# Tuning an antibody Fv against the helices of MntR

How does an antibody grip a helical surface where oily and charged side chains lie side by side? This site on the bacterial transcriptional regulator MntR mixes leucines and aromatic rings with lysines and acidic residues. A binder has to cover nonpolar surface while leaving each nearby charge either a partner or access to water. All structures and binding effects described here are inferred by computation, and none is an experimental observation.

Target sequence: MNLSKSFEDYLETIYLIKKLNGVVRVKNVAKDLDVSMPSVTGAVKKLAGIDLVIYEKYGLIKLTKKGEKLAKEVYKKHEALFVFLTKFLGVTKEVALKEACAIEHDISDSTLKKLKKFIARR

Starting Fv: VH: QVQLVQSGAEVKKPGESLKISCKGSGYTFTSYAIGWVRQKPGKGLEWVGIIYPKDSKARYSPSFQGLVTFSADKSSSTAYLQWSSLQASDTAIYYCARIGSDTSTYWLDVWGQGTTVTVSS VL: QSVLTQPPSASGTPGQRVTISCSGGSSDNPYLLVNWYQQLPATAPKLLIYNNNKRPSGVSDRFSGSKSGTSASLAISGLQSVDEADYFCAAEDHKLQAFLFGGGTKLTVL

Folding the sequences together gives this model.
Amino acid sequence: MNLSKSFEDYLETIYLIKKLNGVVRVKNVAKDLDVSMPSVTGAVKKLAGIDLVIYEKYGLIKLTKKGEKLAKEVYKKHEALFVFLTKFLGVTKEVALKEACAIEHDISDSTLKKLKKFIARR
Amino acid sequence: QVQLVQSGAEVKKPGESLKISCKGSGYTFTSYAIGWVRQKPGKGLEWVGIIYPKDSKARYSPSFQGLVTFSADKSSSTAYLQWSSLQASDTAIYYCARIGSDTSTYWLDVWGQGTTVTVSS
Amino acid sequence: QSVLTQPPSASGTPGQRVTISCSGGSSDNPYLLVNWYQQLPATAPKLLIYNNNKRPSGVSDRFSGSKSGTSASLAISGLQSVDEADYFCAAEDHKLQAFLFGGGTKLTVL
Repeated sequence: MNLSKSFEDYLETIYLIKKLNGVVRVKNVAKDLDVSMPSVTGAVKKLAGIDLVIYEKYGLIKLTKKGEKLAKEVYKKHEALFVFLTKFLGVTKEVALKEACAIEHDISDSTLKKLKKFIARR
Repeated sequence: QVQLVQSGAEVKKPGESLKISCKGSGYTFTSYAIGWVRQKPGKGLEWVGIIYPKDSKARYSPSFQGLVTFSADKSSSTAYLQWSSLQASDTAIYYCARIGSDTSTYWLDVWGQGTTVTVSS
Repeated sequence: QSVLTQPPSASGTPGQRVTISCSGGSSDNPYLLVNWYQQLPATAPKLLIYNNNKRPSGVSDRFSGSKSGTSASLAISGLQSVDEADYFCAAEDHKLQAFLFGGGTKLTVL
């Protein structure tokens, strides 16, 4: 139900690279998150243990159906927060990217729903 | 008039290096990022990455990480895309585009004419 | 990579109104800002629409964009033979700082 902030970042990053590239490898995730390849491998193996990713030979990473659903949820939180910070509060894109990434793991679903309704009325 | 003018067509062999250019004029070059876009023959558009000429910071699409390098020369208002070792799969047209922006989003507002790169044995 | 889905082709006769759809990819993100690019034969792409529905200076008002939820559309009114081109939708992914492109739609004017 609740994943750690680190695991949510891994899932979201895997999802985004899949959208952009179609193929996701340990080296891609390591570069994007600015972490070591052993760290990525360790995280991916744990996520595979709870059926969120599939780790294959040669560093290939795939999302399960369950993993993709959770990754999409984190991504949607990021996008709603980013729009709120930039369009409605006037926060710069660079700062909003950092702050949305930090907030997205801690905002409750009920608060996010209210935020989305606020954005939609504008 | 804002323009991006790219260097001419290139025919290369696999393993050769290549550096192509994109010269901006009619605007303050360091005030806008430059995006690079690839189009393989008969295919759609693919994002290669972005460079900020002011500080030369770059961000590459995952499929291009480690395969290409961006650079920019502020004094000549020119951005560059470079390969250290071309492959046949690099055969494509490469566009540069100026990044238009507001506080929340980017778009590609002015495009260069493209540089055709052919890599064949 | 066609994360954004467009029909591969569209057609119309001169004077008609034609729409081209763009969906998928970030389809669960209603905040996505969609741009449209026209690529005439053997030429570079040209910006037609940015931020869903905004038209840059010099683009004919025959071109309009709209977005409802996760589905975006480009509309071309008063279709002309010179509109025969490839049309691409695109969107920026803020977190990756990268553009996602649709696969393109080849518009034929009959």

Numbering runs sequentially along each chain and follows no antibody convention. Binder residues are labelled heavy-chain or light-chain, and all others belong to the target. Each trial applies one or more swaps to the parent sequence, the best design up to that point.

## Trial 1: light-chain D93G

Light-chain D93, in CDR-L3, forms a salt bridge with K19 and rests against Y75. The swap to glycine is predicted to weaken binding, and the parent sequence stays.

Glycine holds no lasting contact, and light-chain Y31 loses its packing on E79, although light-chain L96 picks up I17. Removing the side chain probably costs both its interactions and some loop rigidity.

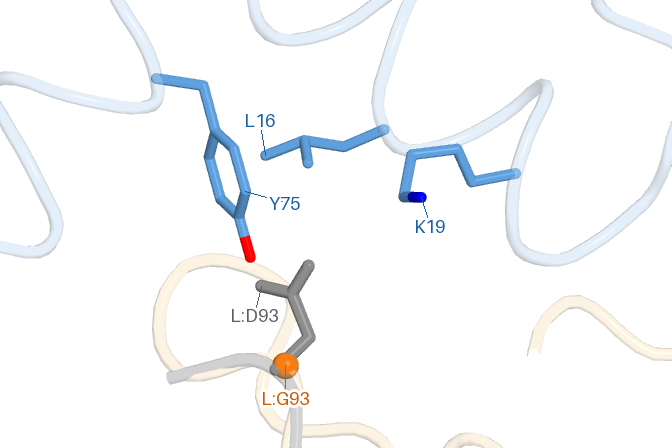
Light-chain D93G near L16, K19 and Y75, with the old side chain gray, the new one orange and target residues blue. Dashes in these pictures mark polar contacts in a single prediction; the text counts only contacts that most of the models share.

## Trial 2: light-chain N29K and K95L

Light-chain N29, in CDR-L1, lies against Y75 and E79 and hydrogen-bonds to the latter. Light-chain K95, in CDR-L3, runs along E12, L16, H78 and C101, forming salt bridges with E12 and E104. Against the parent sequence, the pair is computed to bind far more weakly and is dropped.

The model cannot place this variant reliably. Disrupting polar anchors in both loops may be responsible, but the blame cannot be divided.

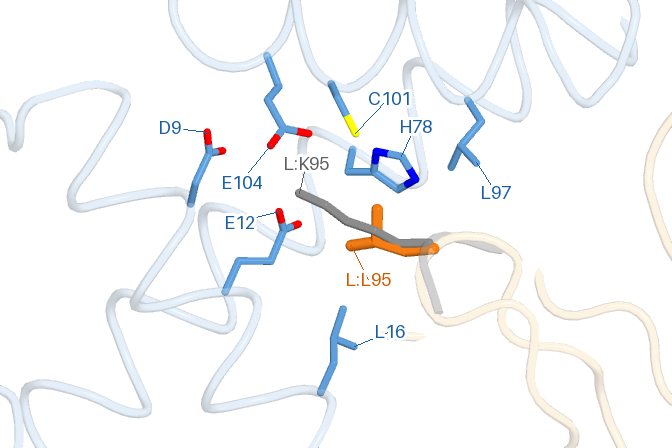
Light-chain K95L with target D9, E12, L16, H78, L97, C101 and E104.

## Trial 3: heavy-chain Y106F and light-chain E92D

Both residues meet K93: heavy-chain Y106, in CDR-H3, by packing, and light-chain E92, in CDR-L3, through a salt bridge. It would seem that the swaps leave predicted affinity far lower, so neither is kept.

No dependable binding geometry emerges. Aspartate retains the charge but is a methylene shorter and might fail to reach K93. The tyrosine loses its hydroxyl at the same time, so this remains a guess.

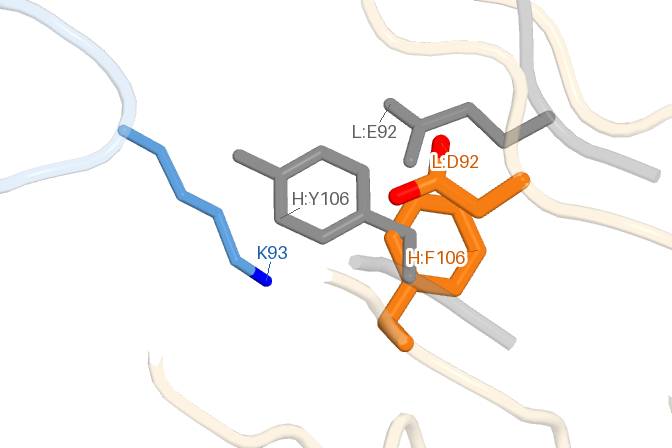
Light-chain E92D and heavy-chain Y106F around target K93.

## Trial 4: light-chain Y31F

Light-chain Y31, in CDR-L1, lies across E79, A80, V83 and I119. The Y31F variant is expected to be much less able to bind, and tyrosine stays.

The complex becomes too uncertain to read. Only the hydroxyl has gone, which suggests that it matters, but the parent's contacts show no hydrogen bond to explain why.

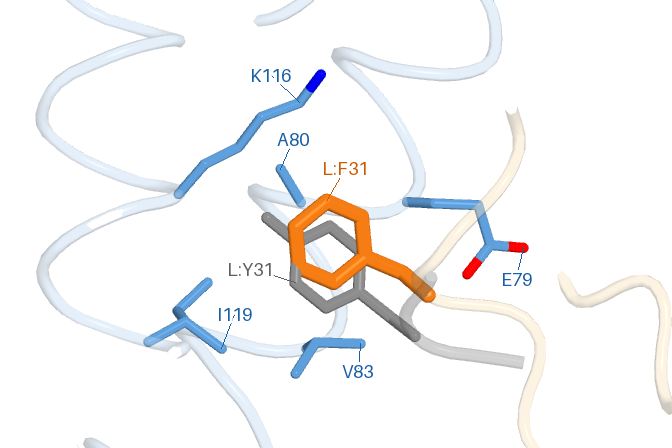
Light-chain Y31F beside E79, A80, V83, K116 and I119.

## Trial 5: light-chain K95I

This swap puts a branched hydrocarbon in place of light-chain K95, the partner of E12 and E104. The computed verdict is reduced binding, and the parent sequence stands.

Isoleucine nestles against L16, Y75, H78 and L97, but the lysine's salt bridges vanish, as does the one between light-chain D93 and K19. Nonpolar packing apparently does not repay the lost charge pairing.

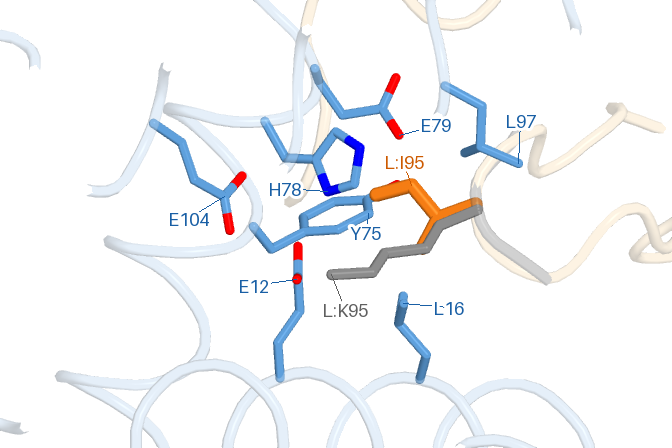
Light-chain K95I among E12, L16, Y75, H78, E79, L97 and E104.

## Trial 6: heavy-chain S104L and light-chain A98L

Heavy-chain S104, in CDR-H3, touches T86, and light-chain A98, in CDR-L3, touches L20. In simulations, the double leucine variant binds far less favorably than the parent sequence and is discarded.

Heavy-chain L104 meets K87 instead, while light-chain L98 stays on L20. Elsewhere, heavy-chain P62, Q65 and Y106 lose their packing on I17, K31 and K93, respectively. Added bulk at either position may lever the heavy chain away.

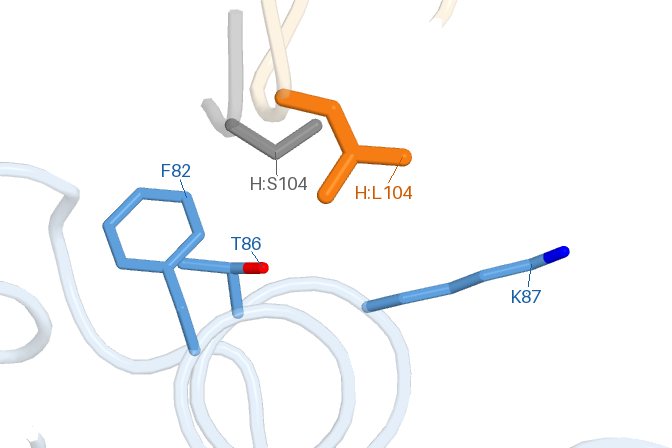
Heavy-chain S104L near F82, T86 and K87.

## Trial 7: light-chain Y31H

Histidine offers a smaller, polar ring where light-chain Y31 covers E79, A80, V83 and I119. The swap is predicted to weaken binding greatly and is not kept.

Again the model finds no trustworthy arrangement. Phenylalanine keeps the ring size and histidine keeps hydrogen-bonding ability, so the position may need tyrosine's combination of reach and a polar tip.

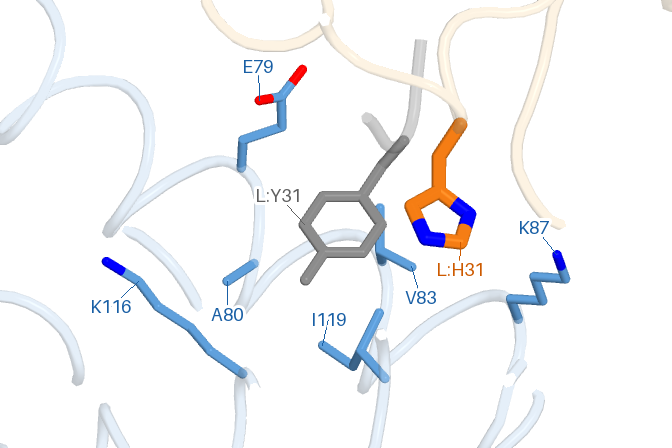
Light-chain Y31H with E79, A80, V83, K87, K116 and I119.

## Trial 8: light-chain K95T

Here a short, neutral, polar residue replaces light-chain K95, which reaches E12 and E104. Compared with the parent sequence, predicted binding is weaker, so lysine stays.

Threonine touches L16 and H78 and hydrogen-bonds to H78 and E79, while light-chain L100 slips off L20. Like isoleucine, it finds local partners but forms no salt bridge, which points to a preference for length and positive charge.

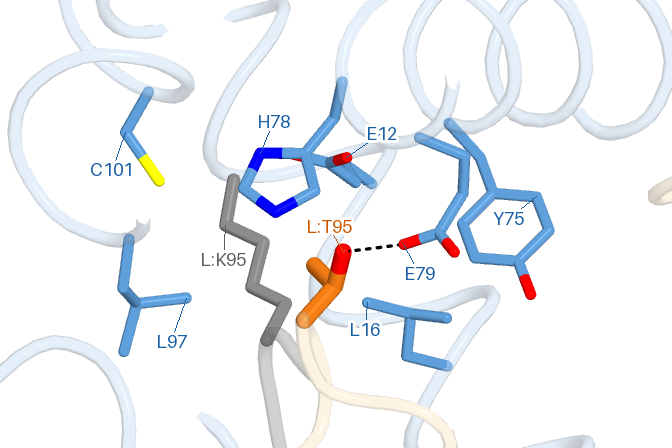
Light-chain K95T near E12, L16, Y75, H78, E79, L97 and C101.

## Trial 9: heavy-chain Y106G and light-chain D93M

Heavy-chain Y106 leans on K93, and light-chain D93 contacts K19 and Y75. These swaps would seem to leave modelled affinity about where it was, and the parent sequence is retained.

Glycine makes no persistent contact, while methionine settles on L16 and L20. New backbone hydrogen bonds join heavy-chain S101 to K93 and light-chain D28 to K76, but light-chain N29 loses its bond to E79. Gains may offset losses, though neither swap is isolated.

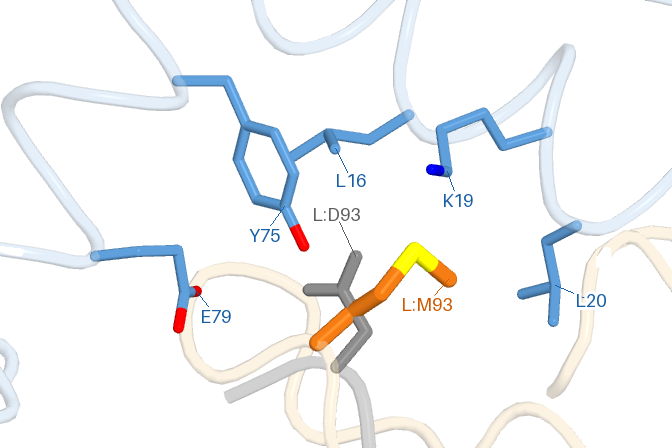
Light-chain D93M beside L16, K19, L20, Y75 and E79.

## Trial 10: light-chain K95R and L100K

Light-chain K95 pairs with E12 and E104, while light-chain L100, also in CDR-L3, rests on L20. The double variant is expected to bind better and becomes the parent sequence.

Arginine keeps L16, hydrogen-bonds to T13 and now forms its salt bridge with D32. The new lysine only grazes K19 and L20. Heavy-chain Q65 and T103 gain hydrogen bonds to N28 and the T86 backbone, while light-chain D93 loses its bridge to K19. Arginine's broad guanidinium group plausibly suits these polar partners, but the credit belongs to the pair.

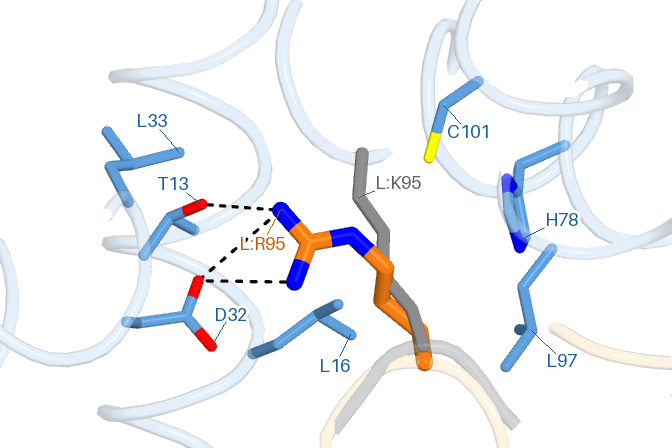
Light-chain K95R with target T13, L16, D32, L33, H78, L97 and C101.

## Trial 11: heavy-chain T103G

Heavy-chain T103, in CDR-H3, hydrogen-bonds to the backbone of T86. The predicted verdict on T103G is improved binding, and the swap joins the parent sequence.

Glycine merely brushes T86, V91, T92 and K93. Its neighbor, heavy-chain S104, gains hydrogen bonds to T86 and, through backbone, to K93, and shifts its packing to K87. Removing a beta-branched side chain may let the loop settle into a better shape.

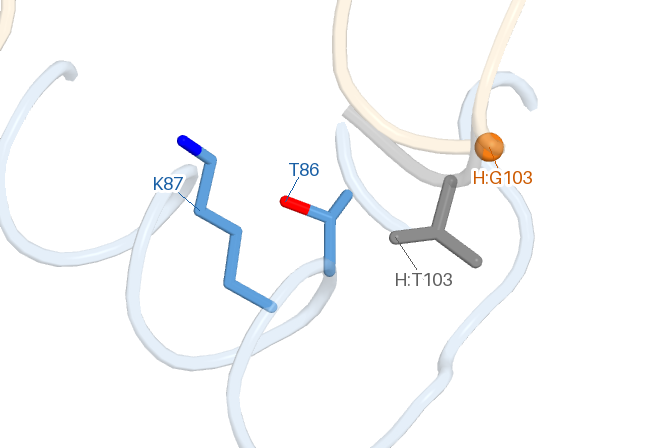
Heavy-chain T103G next to T86 and K87.

## Trial 12: light-chain Y31V and Q97F

Light-chain Y31 still covers E79, A80, V83 and I119, whereas light-chain Q97, in CDR-L3, has no stable contact in this parent. In simulations the variant binds far less favorably, and both swaps are set aside.

Its placement on the target is unresolved. Given trials 4 and 7, losing tyrosine is the likelier cause, although the phenylalanine may contribute.

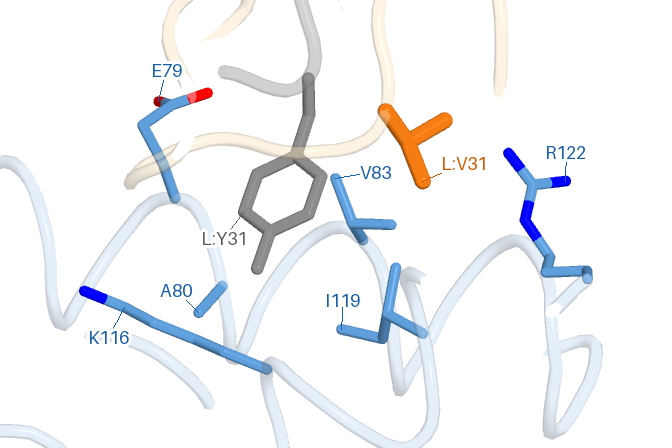
Light-chain Y31V near E79, A80, V83, K116, I119 and R122.

## Trial 13: heavy-chain Y106W

This swap enlarges the ring of heavy-chain Y106, which lies against K93. It is predicted to leave binding essentially as is, so tyrosine remains.

Tryptophan rests on the same lysine and finds no new partner. Together with trial 9, this suggests a tolerant position and shifts suspicion for trial 3 toward light-chain E92D.

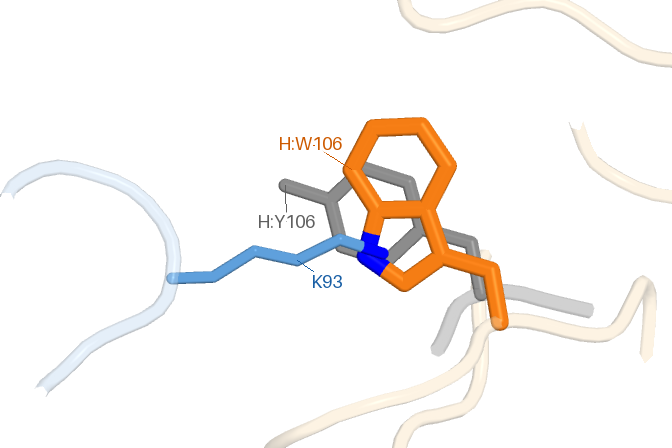
Heavy-chain Y106W against target K93.

## Trial 14: light-chain D93F

In the current parent, light-chain D93 only skims L16. Against that sequence, D93F is computed to bind more strongly and is carried forward.

Phenylalanine lies against K19, and heavy-chain S104 trades its hydrogen bond with T86 for packing. With the salt bridge already gone, replacing aspartate probably costs little, and a ring can cover lysine's hydrocarbon stem. The glycine and methionine results also fit a position that benefits from a side chain able to touch the target.

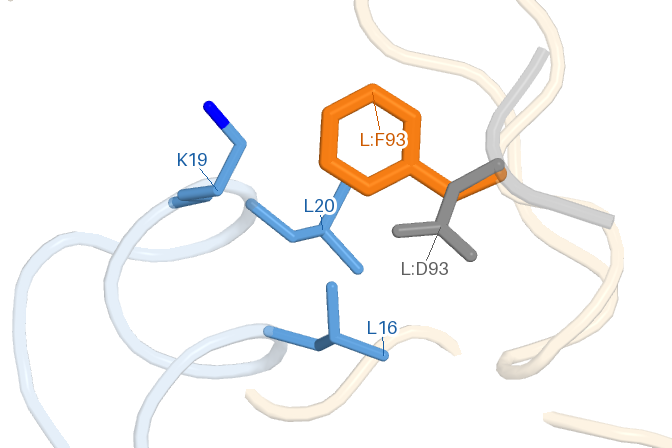
Light-chain D93F beside L16, K19 and L20.

## Trial 15: heavy-chain G103Y and T105R

Heavy-chain G103 now shares a backbone-to-backbone hydrogen bond with K93, and heavy-chain T105, in the same loop, lightly touches K87 and K93. The swaps appear to leave predicted affinity roughly unchanged and are not adopted.

Tyrosine contacts T86 and K87, and arginine pairs with E79 and rests on F82. These gains may balance the loss of glycine's backbone bond and of light-chain H94's contact with L97. Heavy-chain position 103 can evidently hold bulk, at least in this pairing.

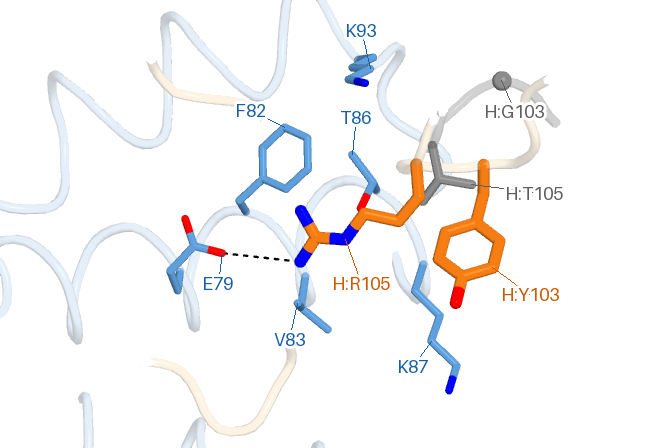
Heavy-chain G103Y and T105R with E79, F82, V83, T86, K87 and K93.

## Trial 16: light-chain F99L

Light-chain F99, in CDR-L3, has only a glancing contact with L20. The F99L variant is expected to be about as able to bind, and the parent sequence stays.

Leucine has no regular target partner. Light-chain R95 gains a salt bridge to E12 and light-chain F93 reaches L20, while heavy-chain P62 and light-chain A98 leave L20. These indirect shifts seem to cancel.

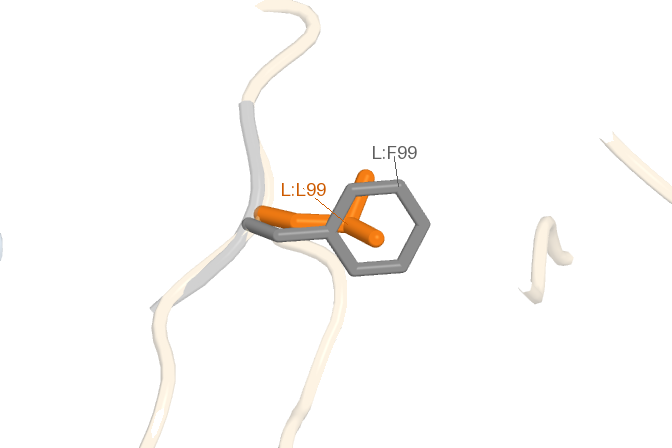
Light-chain F99L, with no target residue close enough to be drawn.

## Trial 17: light-chain L96M

Light-chain L96, in CDR-L3, sits on L16, I17 and L20. The modelled verdict on L96M is essentially unchanged binding, so leucine is retained.

Methionine keeps L16 and L20 and exchanges I17 for D32. Either hydrophobic side chain probably covers this patch adequately.

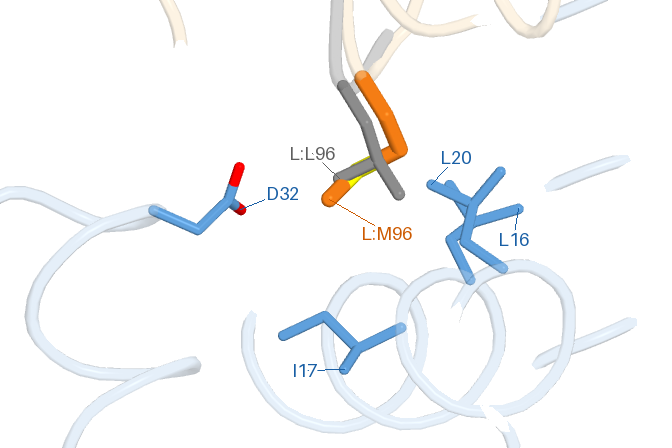
Light-chain L96M among L16, I17, L20 and D32.

## What MntR asks of a binder

The best design comes from trial 14 and carries heavy-chain T103G with light-chain D93F, K95R and L100K. It is predicted to bind far better than the starting Fv, with a confidently modelled interface.

Final Fv: VH: QVQLVQSGAEVKKPGESLKISCKGSGYTFTSYAIGWVRQKPGKGLEWVGIIYPKDSKARYSPSFQGLVTFSADKSSSTAYLQWSSLQASDTAIYYCARIGSDGSTYWLDVWGQGTTVTVSS VL: QSVLTQPPSASGTPGQRVTISCSGGSSDNPYLLVNWYQQLPATAPKLLIYNNNKRPSGVSDRFSGSKSGTSASLAISGLQSVDEADYFCAAEFHRLQAFKFGGGTKLTVL

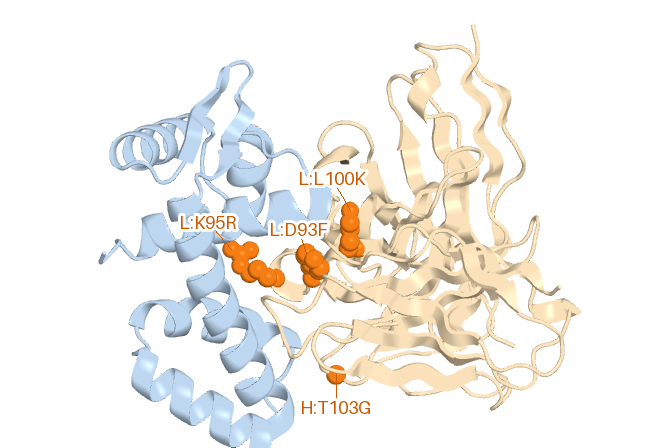
The final complex, with the target pale blue, the binder pale orange and side chains that differ from the start as orange spheres.

The predictions favor tyrosine at light-chain 31, over E79, A80, V83 and I119, and a long, positive side chain at light-chain 95. There the final arginine, introduced together with light-chain K100, reaches T13 and D32. They favor leucine or methionine at light-chain 96 on the L16 and L20 patch, and phenylalanine at light-chain 93 once aspartate no longer pairs with K19.

Around K93, the models favor glycine over threonine at heavy-chain 103, allowing backbone hydrogen bonds, while heavy-chain 106 accepts tyrosine or tryptophan. Light-chain N29 and E92 supply polar links to E79 and K93 and seem worth keeping, although neither is tested alone.

The predictions argue against replacing light-chain Y31, placing neutral residues at light-chain 95 or glycine at light-chain 93, and enlarging heavy-chain S104 and light-chain A98 together.